# Side-chain replacements in a minibinder against a Flavobacteriaceae HPt domain-containing protein

The target was an HPt domain-containing protein from Flavobacteriaceae.

Target sequence: MLAILKRELPEEIAIYKEQMRRKDFVIAAQSVHKLKHKISILGLEKSYYIAEEYEDDLKNSNIDLQLSFEDILKLLNQFVIEI

Starting binder: MSAEEAYRYVVRIVEEEARRRGVSEEEVARETLRDIIERGAAGEPPSPLFEELGMSDETFAALTRLVARLAKERAASQ

Backbone model:
Amino acid sequence: MLAILKRELPEEIAIYKEQMRRKDFVIAAQSVHKLKHKISILGLEKSYYIAEEYEDDLKNSNIDLQLSFEDILKLLNQFVIEI
Amino acid sequence: MSAEEAYRYVVRIVEEEARRRGVSEEEVARETLRDIIERGAAGEPPSPLFEELGMSDETFAALTRLVARLAKERAASQ
């Protein structure tokens, strides 16, 4: 499990960030869905609900939770670097 | 609880556990983080230490921050 997370998280985060840079919000919601699954594996309950709301928001071009979600991604990046 | 309060609490509990076990703080912190993943994947209850720490996103973040600090200190000490 850990090796899979270490390989896949950086790739999925990079894909999400590029989709957001292009303002492809519906596609970015798909990336958030995948990241939400990884957040769930880590047991991060509060972060999971933020990701769930953000995924739905993106389907309506609503980015109100972008900064909150990207703070979660910073934590995930630090985790995979250190563990 | 603030992120700094959570961090100070995690540091204290990890230090106490490391002293009790006669192992490094880094070993305790890394083990606790790995246990979150491994026990979760196996459907097992959380480690006793993670349960004591409160099983929150803030605790996870504090453990990650602590591992980062200790690894950096170890590298700097050569």
């Amino acid at each position: 499990m850990l090796a899979i997370l270490k390989r896949e998280l950086p790739e999925e985060i990079a894909i999400y960030k590029e989709q957001m840079r292009r303002k492809d919000f519906v596609i970015a919601a798909q990336s958030v869905h995948k990241l939400k699954h990884k957040i769930s594996i880590l047991g991060l309950e509060k972060s999971y609900y933020i990701a769930e709301e953000y995924e739905d928001d993106l389907k309506n071009s609503n980015i109100d939770l972008q900064l909150s979600f990207e703070d979660i991604l910073k934590l995930l990046n630090q985790f995979v670097i250190e563990i | 609880m603030s992120a700094e309060e959570a961090y100070r609490y995690v540091v204290r509990i990890v230090e106490e556990e490391a002293r009790r076990r006669g192992v490094s703080e880094e070993e305790v912190a890394r083990e606790t983080l790995r246990d979150i993943i491994e026990r979760g994947a196996a459907g097992e209850p959380p480690s006793p230490l993670f349960e004591e720490l409160g099983m929150s996103d803030e605790t996870f973040a504090a453990l990650t921050r602590l591992v980062a600090r200790l690894a950096k200190e170890r590298a700097a000490s050569q």

All structures and outcomes were computed by structure prediction, and none was measured in an assay.

## Helix 2 and the start of helix 4

In round 1, with the binder's Leu33 to Asp and Ile36 to Gly, predicted binding was far lower than for the starting design, which remained the reference. On helix 2, Leu33 had packed against target Phe79 and Ile83, while Ile36 had grazed target Leu42. The variant could not be placed reliably. A charge against a nonpolar surface and a helix-weakening glycine were both plausible causes.

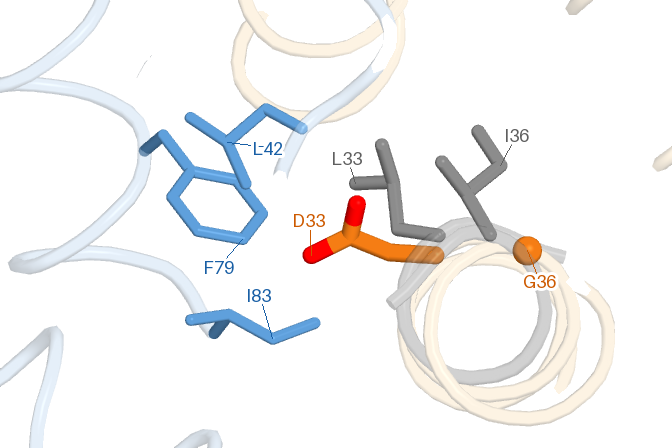
Leu33 to Asp and Ile36 to Gly, laid onto the earlier pose near target Leu42, Phe79 and Ile83, with old side chains gray, new ones orange and target residues blue. Here and below, any dashes link polar atoms that lie close in one sampled model; only those that persist from model to model count as bonds in the text.

In round 2, a binder carrying Asp57 to Arg was predicted to fall far short of the reference. Asp57, on helix 4, had packed against target Leu44 and Lys46 and hydrogen-bonded to Ser47 and the backbone of Glu45, Lys46 and Ser47. A short carboxylate suits the exposed backbone amides at the start of a target helix. Arginine cannot accept those bonds, which may explain why no dependable pose emerged.

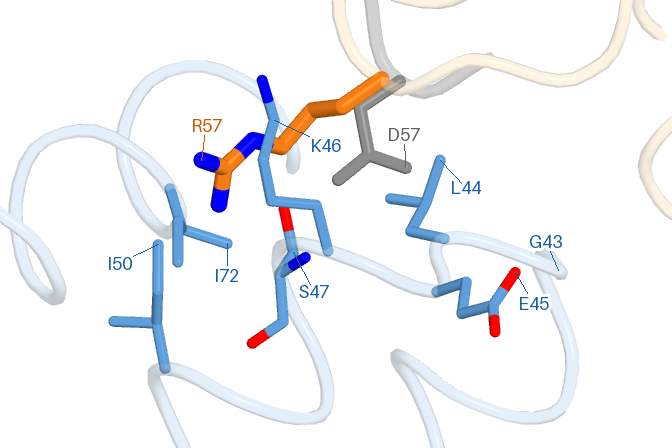
Asp57 to Arg, laid onto the earlier pose near target Leu44, Glu45, Lys46 and Ser47.

In round 3, after Gly40 to Lys and Phe50 to Gln, binding was predicted to be about unchanged, and neither replacement was kept. Neither original residue had touched the target consistently, nor did Gln50. Lys40 packed against target Asp71 and Leu75 and formed a salt bridge with Asp71, but the binder adopted a different pose, so these contacts were not simply additions to the old interface.

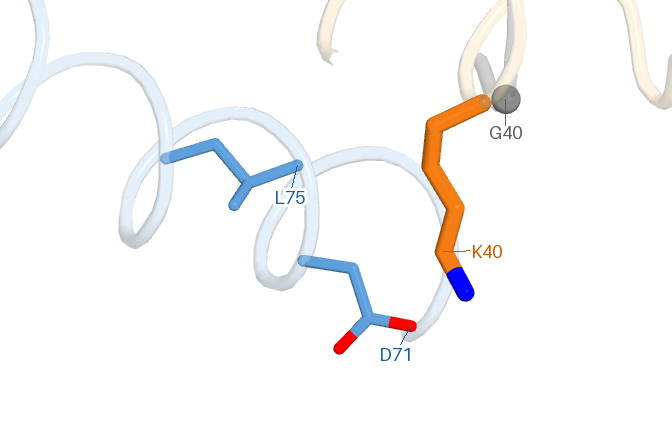
Gly40 to Lys near target Asp71 and Leu75, with the old binder laid onto the new pose.

In round 4, Glu58 to His was detrimental to predicted binding and was discarded. Glu58, on helix 4, had formed a salt bridge with target Lys46. Histidine lacks the negative charge, but with the variant's placement uncertain, the loss could not be assigned to that bridge.

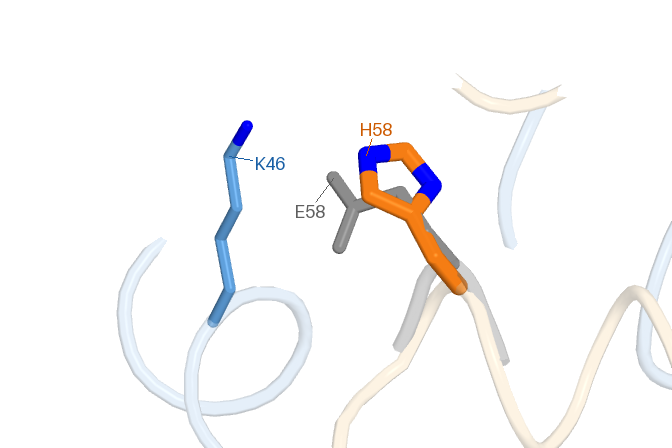
Glu58 to His beside target Lys46.

In round 5, with Arg34 to Leu and Ile37 to Lys, predicted binding was lower, and the reference stood. Arg34 had only brushed target Leu2 and Ile83, whereas Leu34 packed against Ile83. Ile37 had sat among target Met1, Leu5, Leu42 and Phe79. Lys37 kept only Leu42, adding a hydrogen bond to its backbone, and the binder's Phe60 lost contact with that residue. A long, charged side chain probably suited this nonpolar patch poorly.

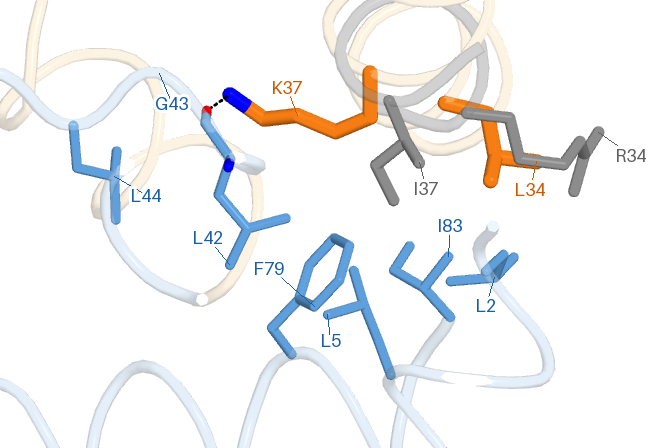
Ile37 to Lys and Arg34 to Leu near target Leu2, Leu5, Leu42, Phe79 and Ile83.

In round 6, a binder carrying Leu33 to Asn and Ile37 to Tyr was expected to underperform the reference by a wide margin. Both original residues had faced the nonpolar surface around target Phe79, and the variant had no trustworthy pose. Asparagine may have been too polar there, or tyrosine too bulky.

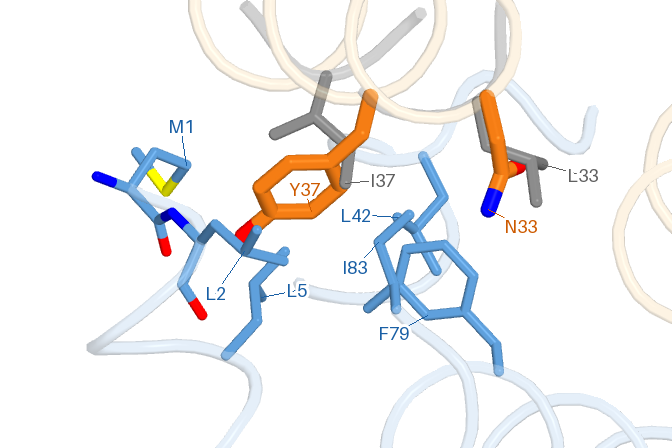
Ile37 to Tyr and Leu33 to Asn, laid onto the earlier pose near target Met1, Leu5, Leu42, Phe79 and Ile83.

## The helices facing target Phe79

In round 7, after Thr64 to Val and Ala71 to Lys, predicted binding improved, and this variant became the reference. On helix 4, Val64 kept threonine's contacts with target Leu75, Gln78 and Phe79, presenting a methyl in place of a hydroxyl to a largely nonpolar site. Ala71 had scarcely reached target Glu82. Lys71 packed against it, formed a salt bridge with it and hydrogen-bonded to the backbone of target Ile81. Either replacement could have supplied the gain.

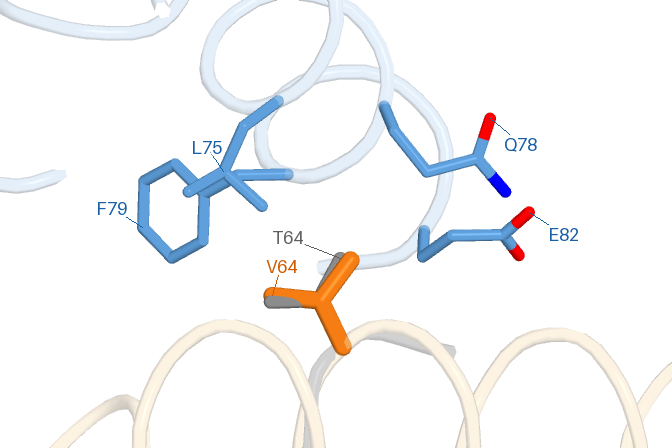
Thr64 to Val near target Leu75, Gln78, Phe79 and Glu82.

In round 8, Leu33 to Tyr together with Ala68 to Tyr was detrimental to modelled binding, and both were dropped. Tyr33 still packed against target Phe79 and Ile83, and Tyr68, like the alanine, against target Glu82. The unchanged partners did not explain the loss, although two large rings may have crowded the interface.

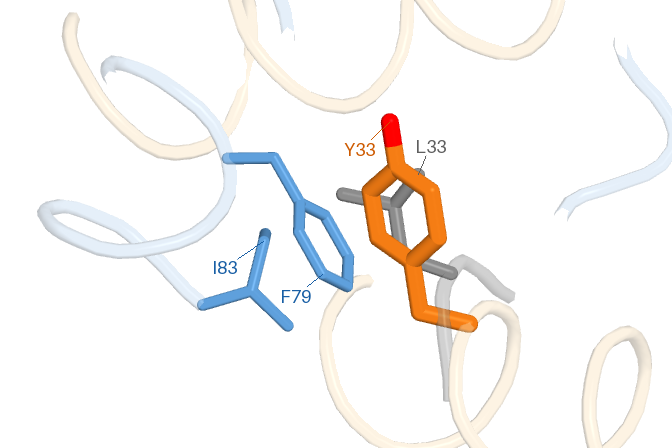
Leu33 to Tyr near target Phe79 and Ile83.

In round 9, with Ala41 to Ser and Phe60 to Lys, predicted binding was much lower, and the reference was retained. Ser41 lost alanine's contact with target Met1. Phe60 had spanned target Leu42, Leu44, Leu75 and Phe79, whereas Lys60 packed only against Leu44 and hydrogen-bonded to the backbone of Leu42 and Gly43. The binder's Ile37 also exchanged target Leu5 for Ile83. The new polar bonds probably could not make up for an aromatic ring within a hydrophobic cluster.

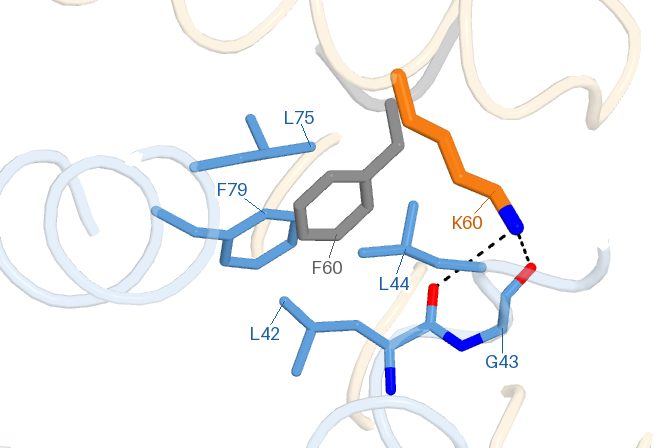
Phe60 to Lys near target Leu42, Gly43, Leu44, Leu75 and Phe79.

## Helix 2, helix 4 and outlying positions

In round 10, a binder carrying Arg34 to Ile was predicted to outbind the reference, and it took over that role. Arginine had made only glancing contact with target Leu2, while isoleucine packed against it. A shorter side chain may have settled more readily against this edge of the target.

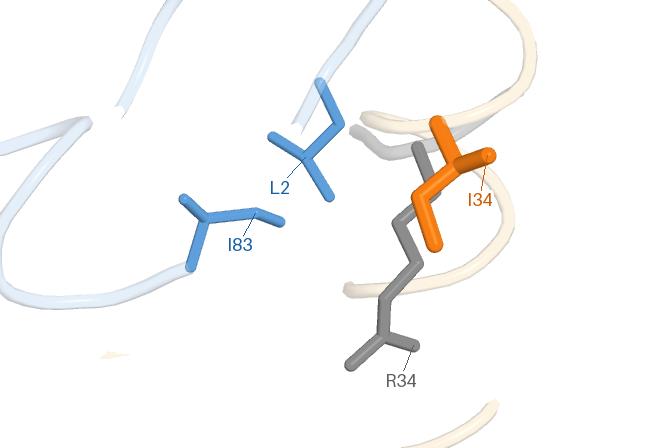
Arg34 to Ile near target Leu2 and Ile83.

In round 11, after Asp57 to Glu and Ala61 to Leu, predicted binding was sharply reduced, and the pair was rejected. Glu57 preserved aspartate's hydrogen bonds and added packing against target Ser47, and Leu61 still touched target Leu75. Elsewhere, the binder's Ile37 lost target Leu5, Phe60 lost target Leu75, and Lys71 lost its bond to the target Ile81 backbone. One or both larger side chains may have levered the binder out of its close fit.

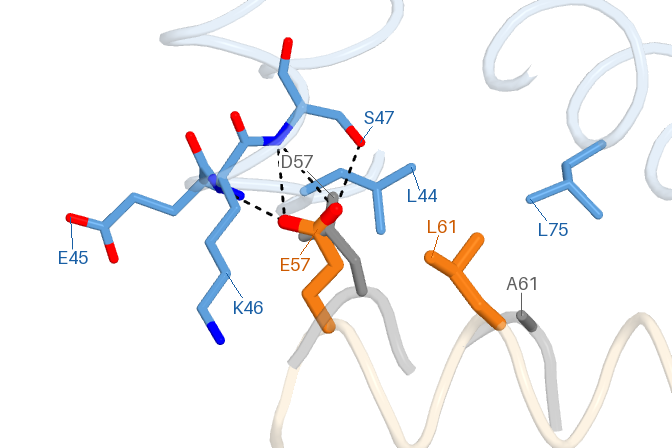
Asp57 to Glu and Ala61 to Leu near target Leu44, Glu45, Lys46, Ser47 and Leu75.

In round 12, Glu25 to Pro was neutral for predicted binding and was not carried forward. Neither residue made a lasting contact with the target, although the binder's Val67 gained one with target Ile83. Proline was presumably tolerated because the position lay near the start of helix 2, where it disturbs a helix least.

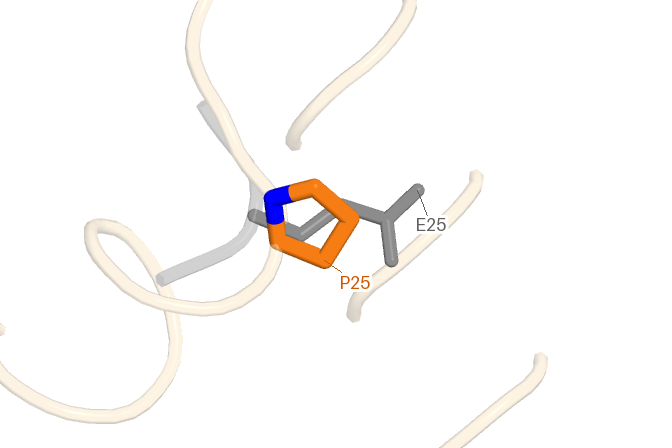
Glu25 to Pro, with no target residue close enough to be drawn.

In round 13, with Phe50 to Gln alone, predicted binding was higher, and the variant became the reference. Position 50, on helix 3, had no stable target contact before or after. However, the binder's Glu38 now packed against target Met1 and hydrogen-bonded to the backbone of Met1 and Leu2. The effect therefore appeared indirect, perhaps a small shift in the binder's helices. It had not been evident in round 3, alongside Lys40 on an earlier reference.

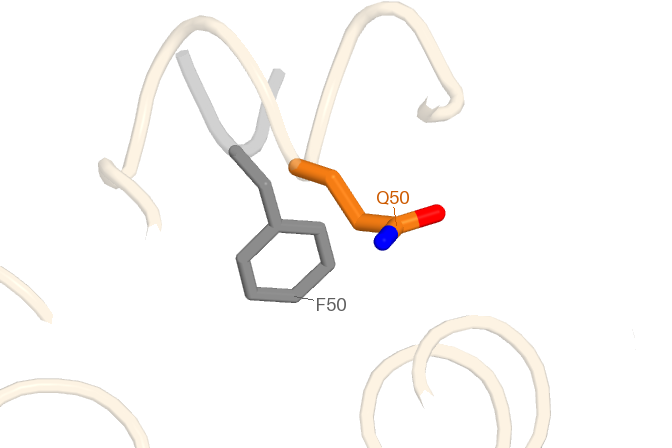
Phe50 to Gln, with no target residue near enough to be shown.

## The ends of helix 4 and the face of helix 2

In round 14, a binder carrying Glu58 to Asn and Phe60 to Leu was predicted to trail far behind the reference, which stayed in place. Asn58 gave up the salt bridge with target Lys46. Leu60 retained target Leu44 and Leu75 but no longer reached Leu42 or Phe79, and the binder's Glu38 lost its contacts with target Met1 and Leu2. Leucine, though hydrophobic, was probably too small to span the cluster, but it was not tested alone.

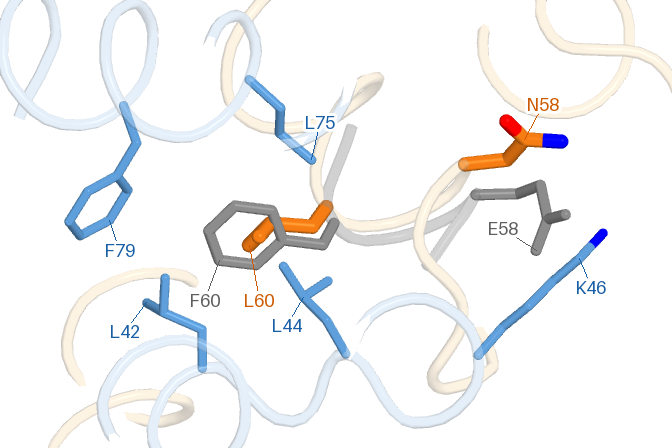
Phe60 to Leu and Glu58 to Asn near target Leu42, Leu44, Lys46, Leu75 and Phe79.

In round 15, after Arg30 to Gln and Lys71 to Asp, predicted binding fell steeply, and neither was kept. Arg30, on helix 2, had hydrogen-bonded to the backbone of target Glu82 and Ile83. Lys71 had bonded to the backbone of target Ile81 and Glu82 and formed a salt bridge with Glu82. No reliable pose was found, plausibly because two positive charges were removed from the target's acidic C-terminal end and a negative one was added.

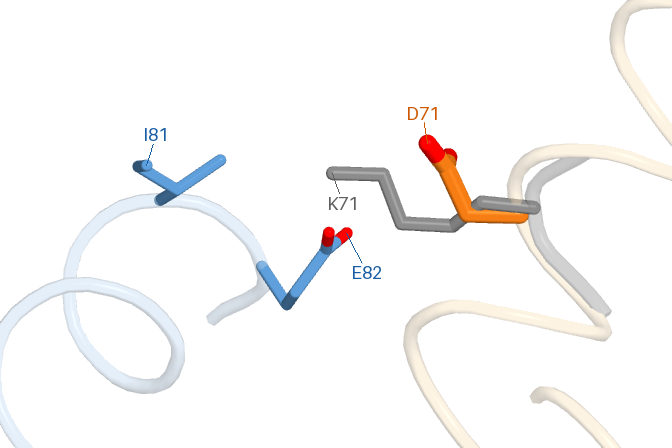
Lys71 to Asp, laid onto the earlier pose near target Ile81 and Glu82.

In round 16, Glu58 to Met was neutral for predicted binding, so glutamate stayed. Met58 lost the salt bridge with target Lys46 and made no consistent contact in its place. The bridge thus appeared dispensable, and its loss alone was unlikely to explain rounds 4 and 14. Methionine, like glutamate, favors helices more than histidine or asparagine does, which may have mattered.

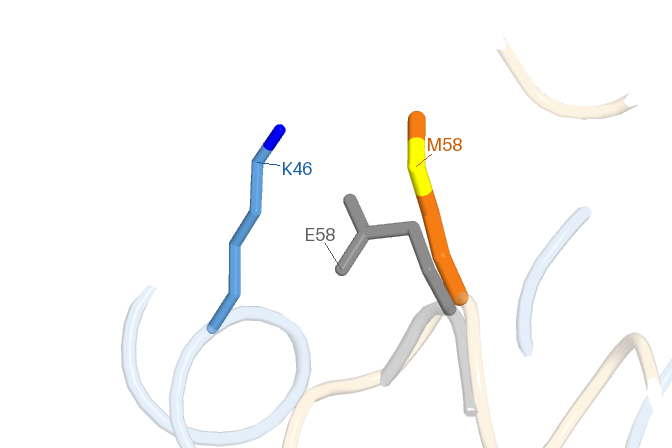
Glu58 to Met beside target Lys46.

In round 17, with Ile37 to Ala and Arg65 to Leu, predicted binding was higher, and the variant became the reference. Ile37 had packed against target Met1, Leu5, Leu42 and Phe79, whereas Ala37 only skimmed Leu2, Leu5, Ile41, Leu42 and Phe79. Neither Arg65 nor Leu65 engaged the target steadily. The binder's Arg30 traded its backbone bond to target Ile83 for packing against it, Ile34 gained packing against target Leu2 and Ile83, and Glu38 lost target Met1. Alanine may have let helix 2 settle differently, although Leu65 could have contributed indirectly.

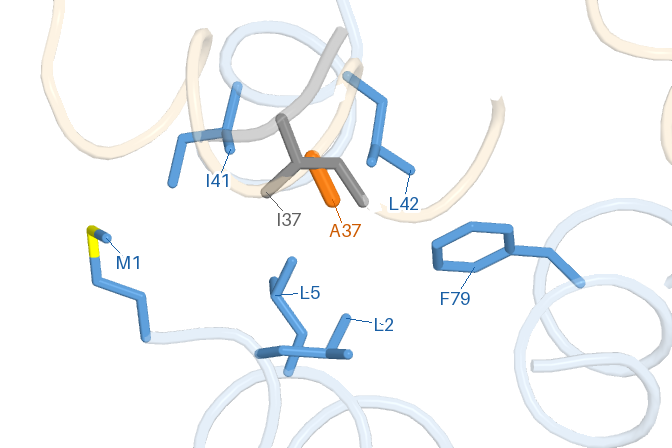
Ile37 to Ala near target Met1, Leu2, Leu5, Ile41, Leu42 and Phe79.

In round 18, a binder carrying Ile34 to Glu was expected to track the reference closely, and isoleucine was retained. Glu34 packed against the same target residues, Leu2 and Ile83, and the binder's Glu38 gained contact with Leu2. Glutamate's methylene groups apparently sufficed, suggesting that the gain in round 10 had not required a hydrophobic residue.

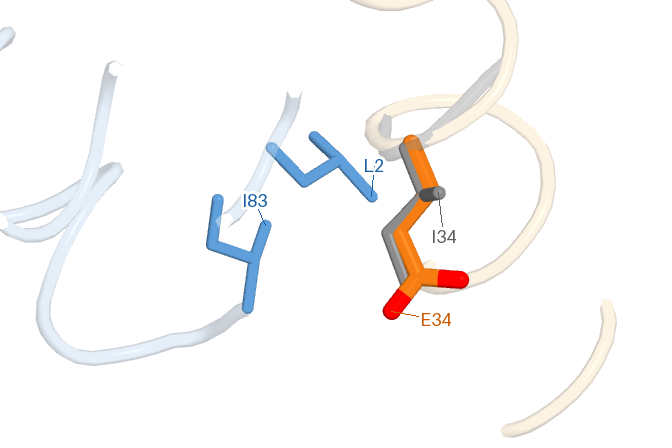
Ile34 to Glu near target Leu2 and Ile83.

## What the predictions favor

The best design was the round 17 variant, carrying Arg34 to Ile, Ile37 to Ala, Phe50 to Gln, Thr64 to Val, Arg65 to Leu and Ala71 to Lys. It was predicted to bind far better than the starting design, and its interface was modelled with confidence.

Final binder: MSAEEAYRYVVRIVEEEARRRGVSEEEVARETLIDIAERGAAGEPPSPLQEELGMSDETFAALVLLVARLKKERAASQ

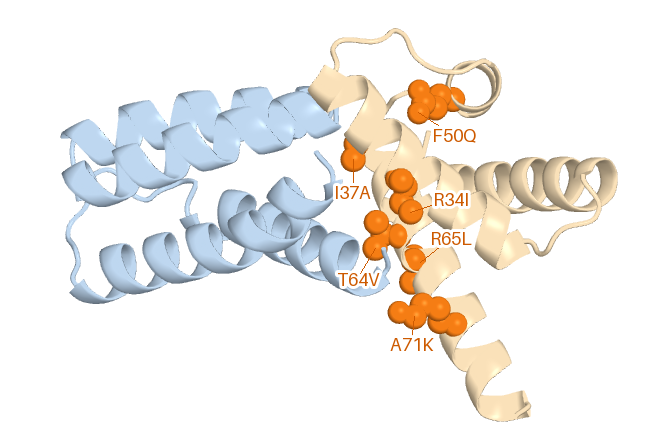
The final complex, with the target pale blue, the binder pale orange and side chains that differ from the start as orange spheres.

The predictions favored a hydrophobic center over target Leu42, Leu44, Leu75, Phe79 and Ile83. The binder supplied it with aromatic Phe60, aliphatic Leu33, Ile36 and Val64, and small alanines at 37, 41 and 61. Polar anchors flanked this center. The short carboxylate of the binder's Asp57 met the target backbone from Glu45 to Ser47, while its positively charged Arg30 and Lys71 met the target's C-terminal end around Glu82. Binder position 34 accepted isoleucine or glutamate, position 58 accepted glutamate or methionine, and glutamine was preferred to phenylalanine at position 50, away from the contact surface.

The predictions disfavored variants with polar or charged residues at binder positions 33, 37 or 60, a smaller residue at 60, added bulk at 33, 37, 57, 61 or 68, or reversed charge at either anchor. Most of these replacements were tested in pairs, so their individual costs remained inferences.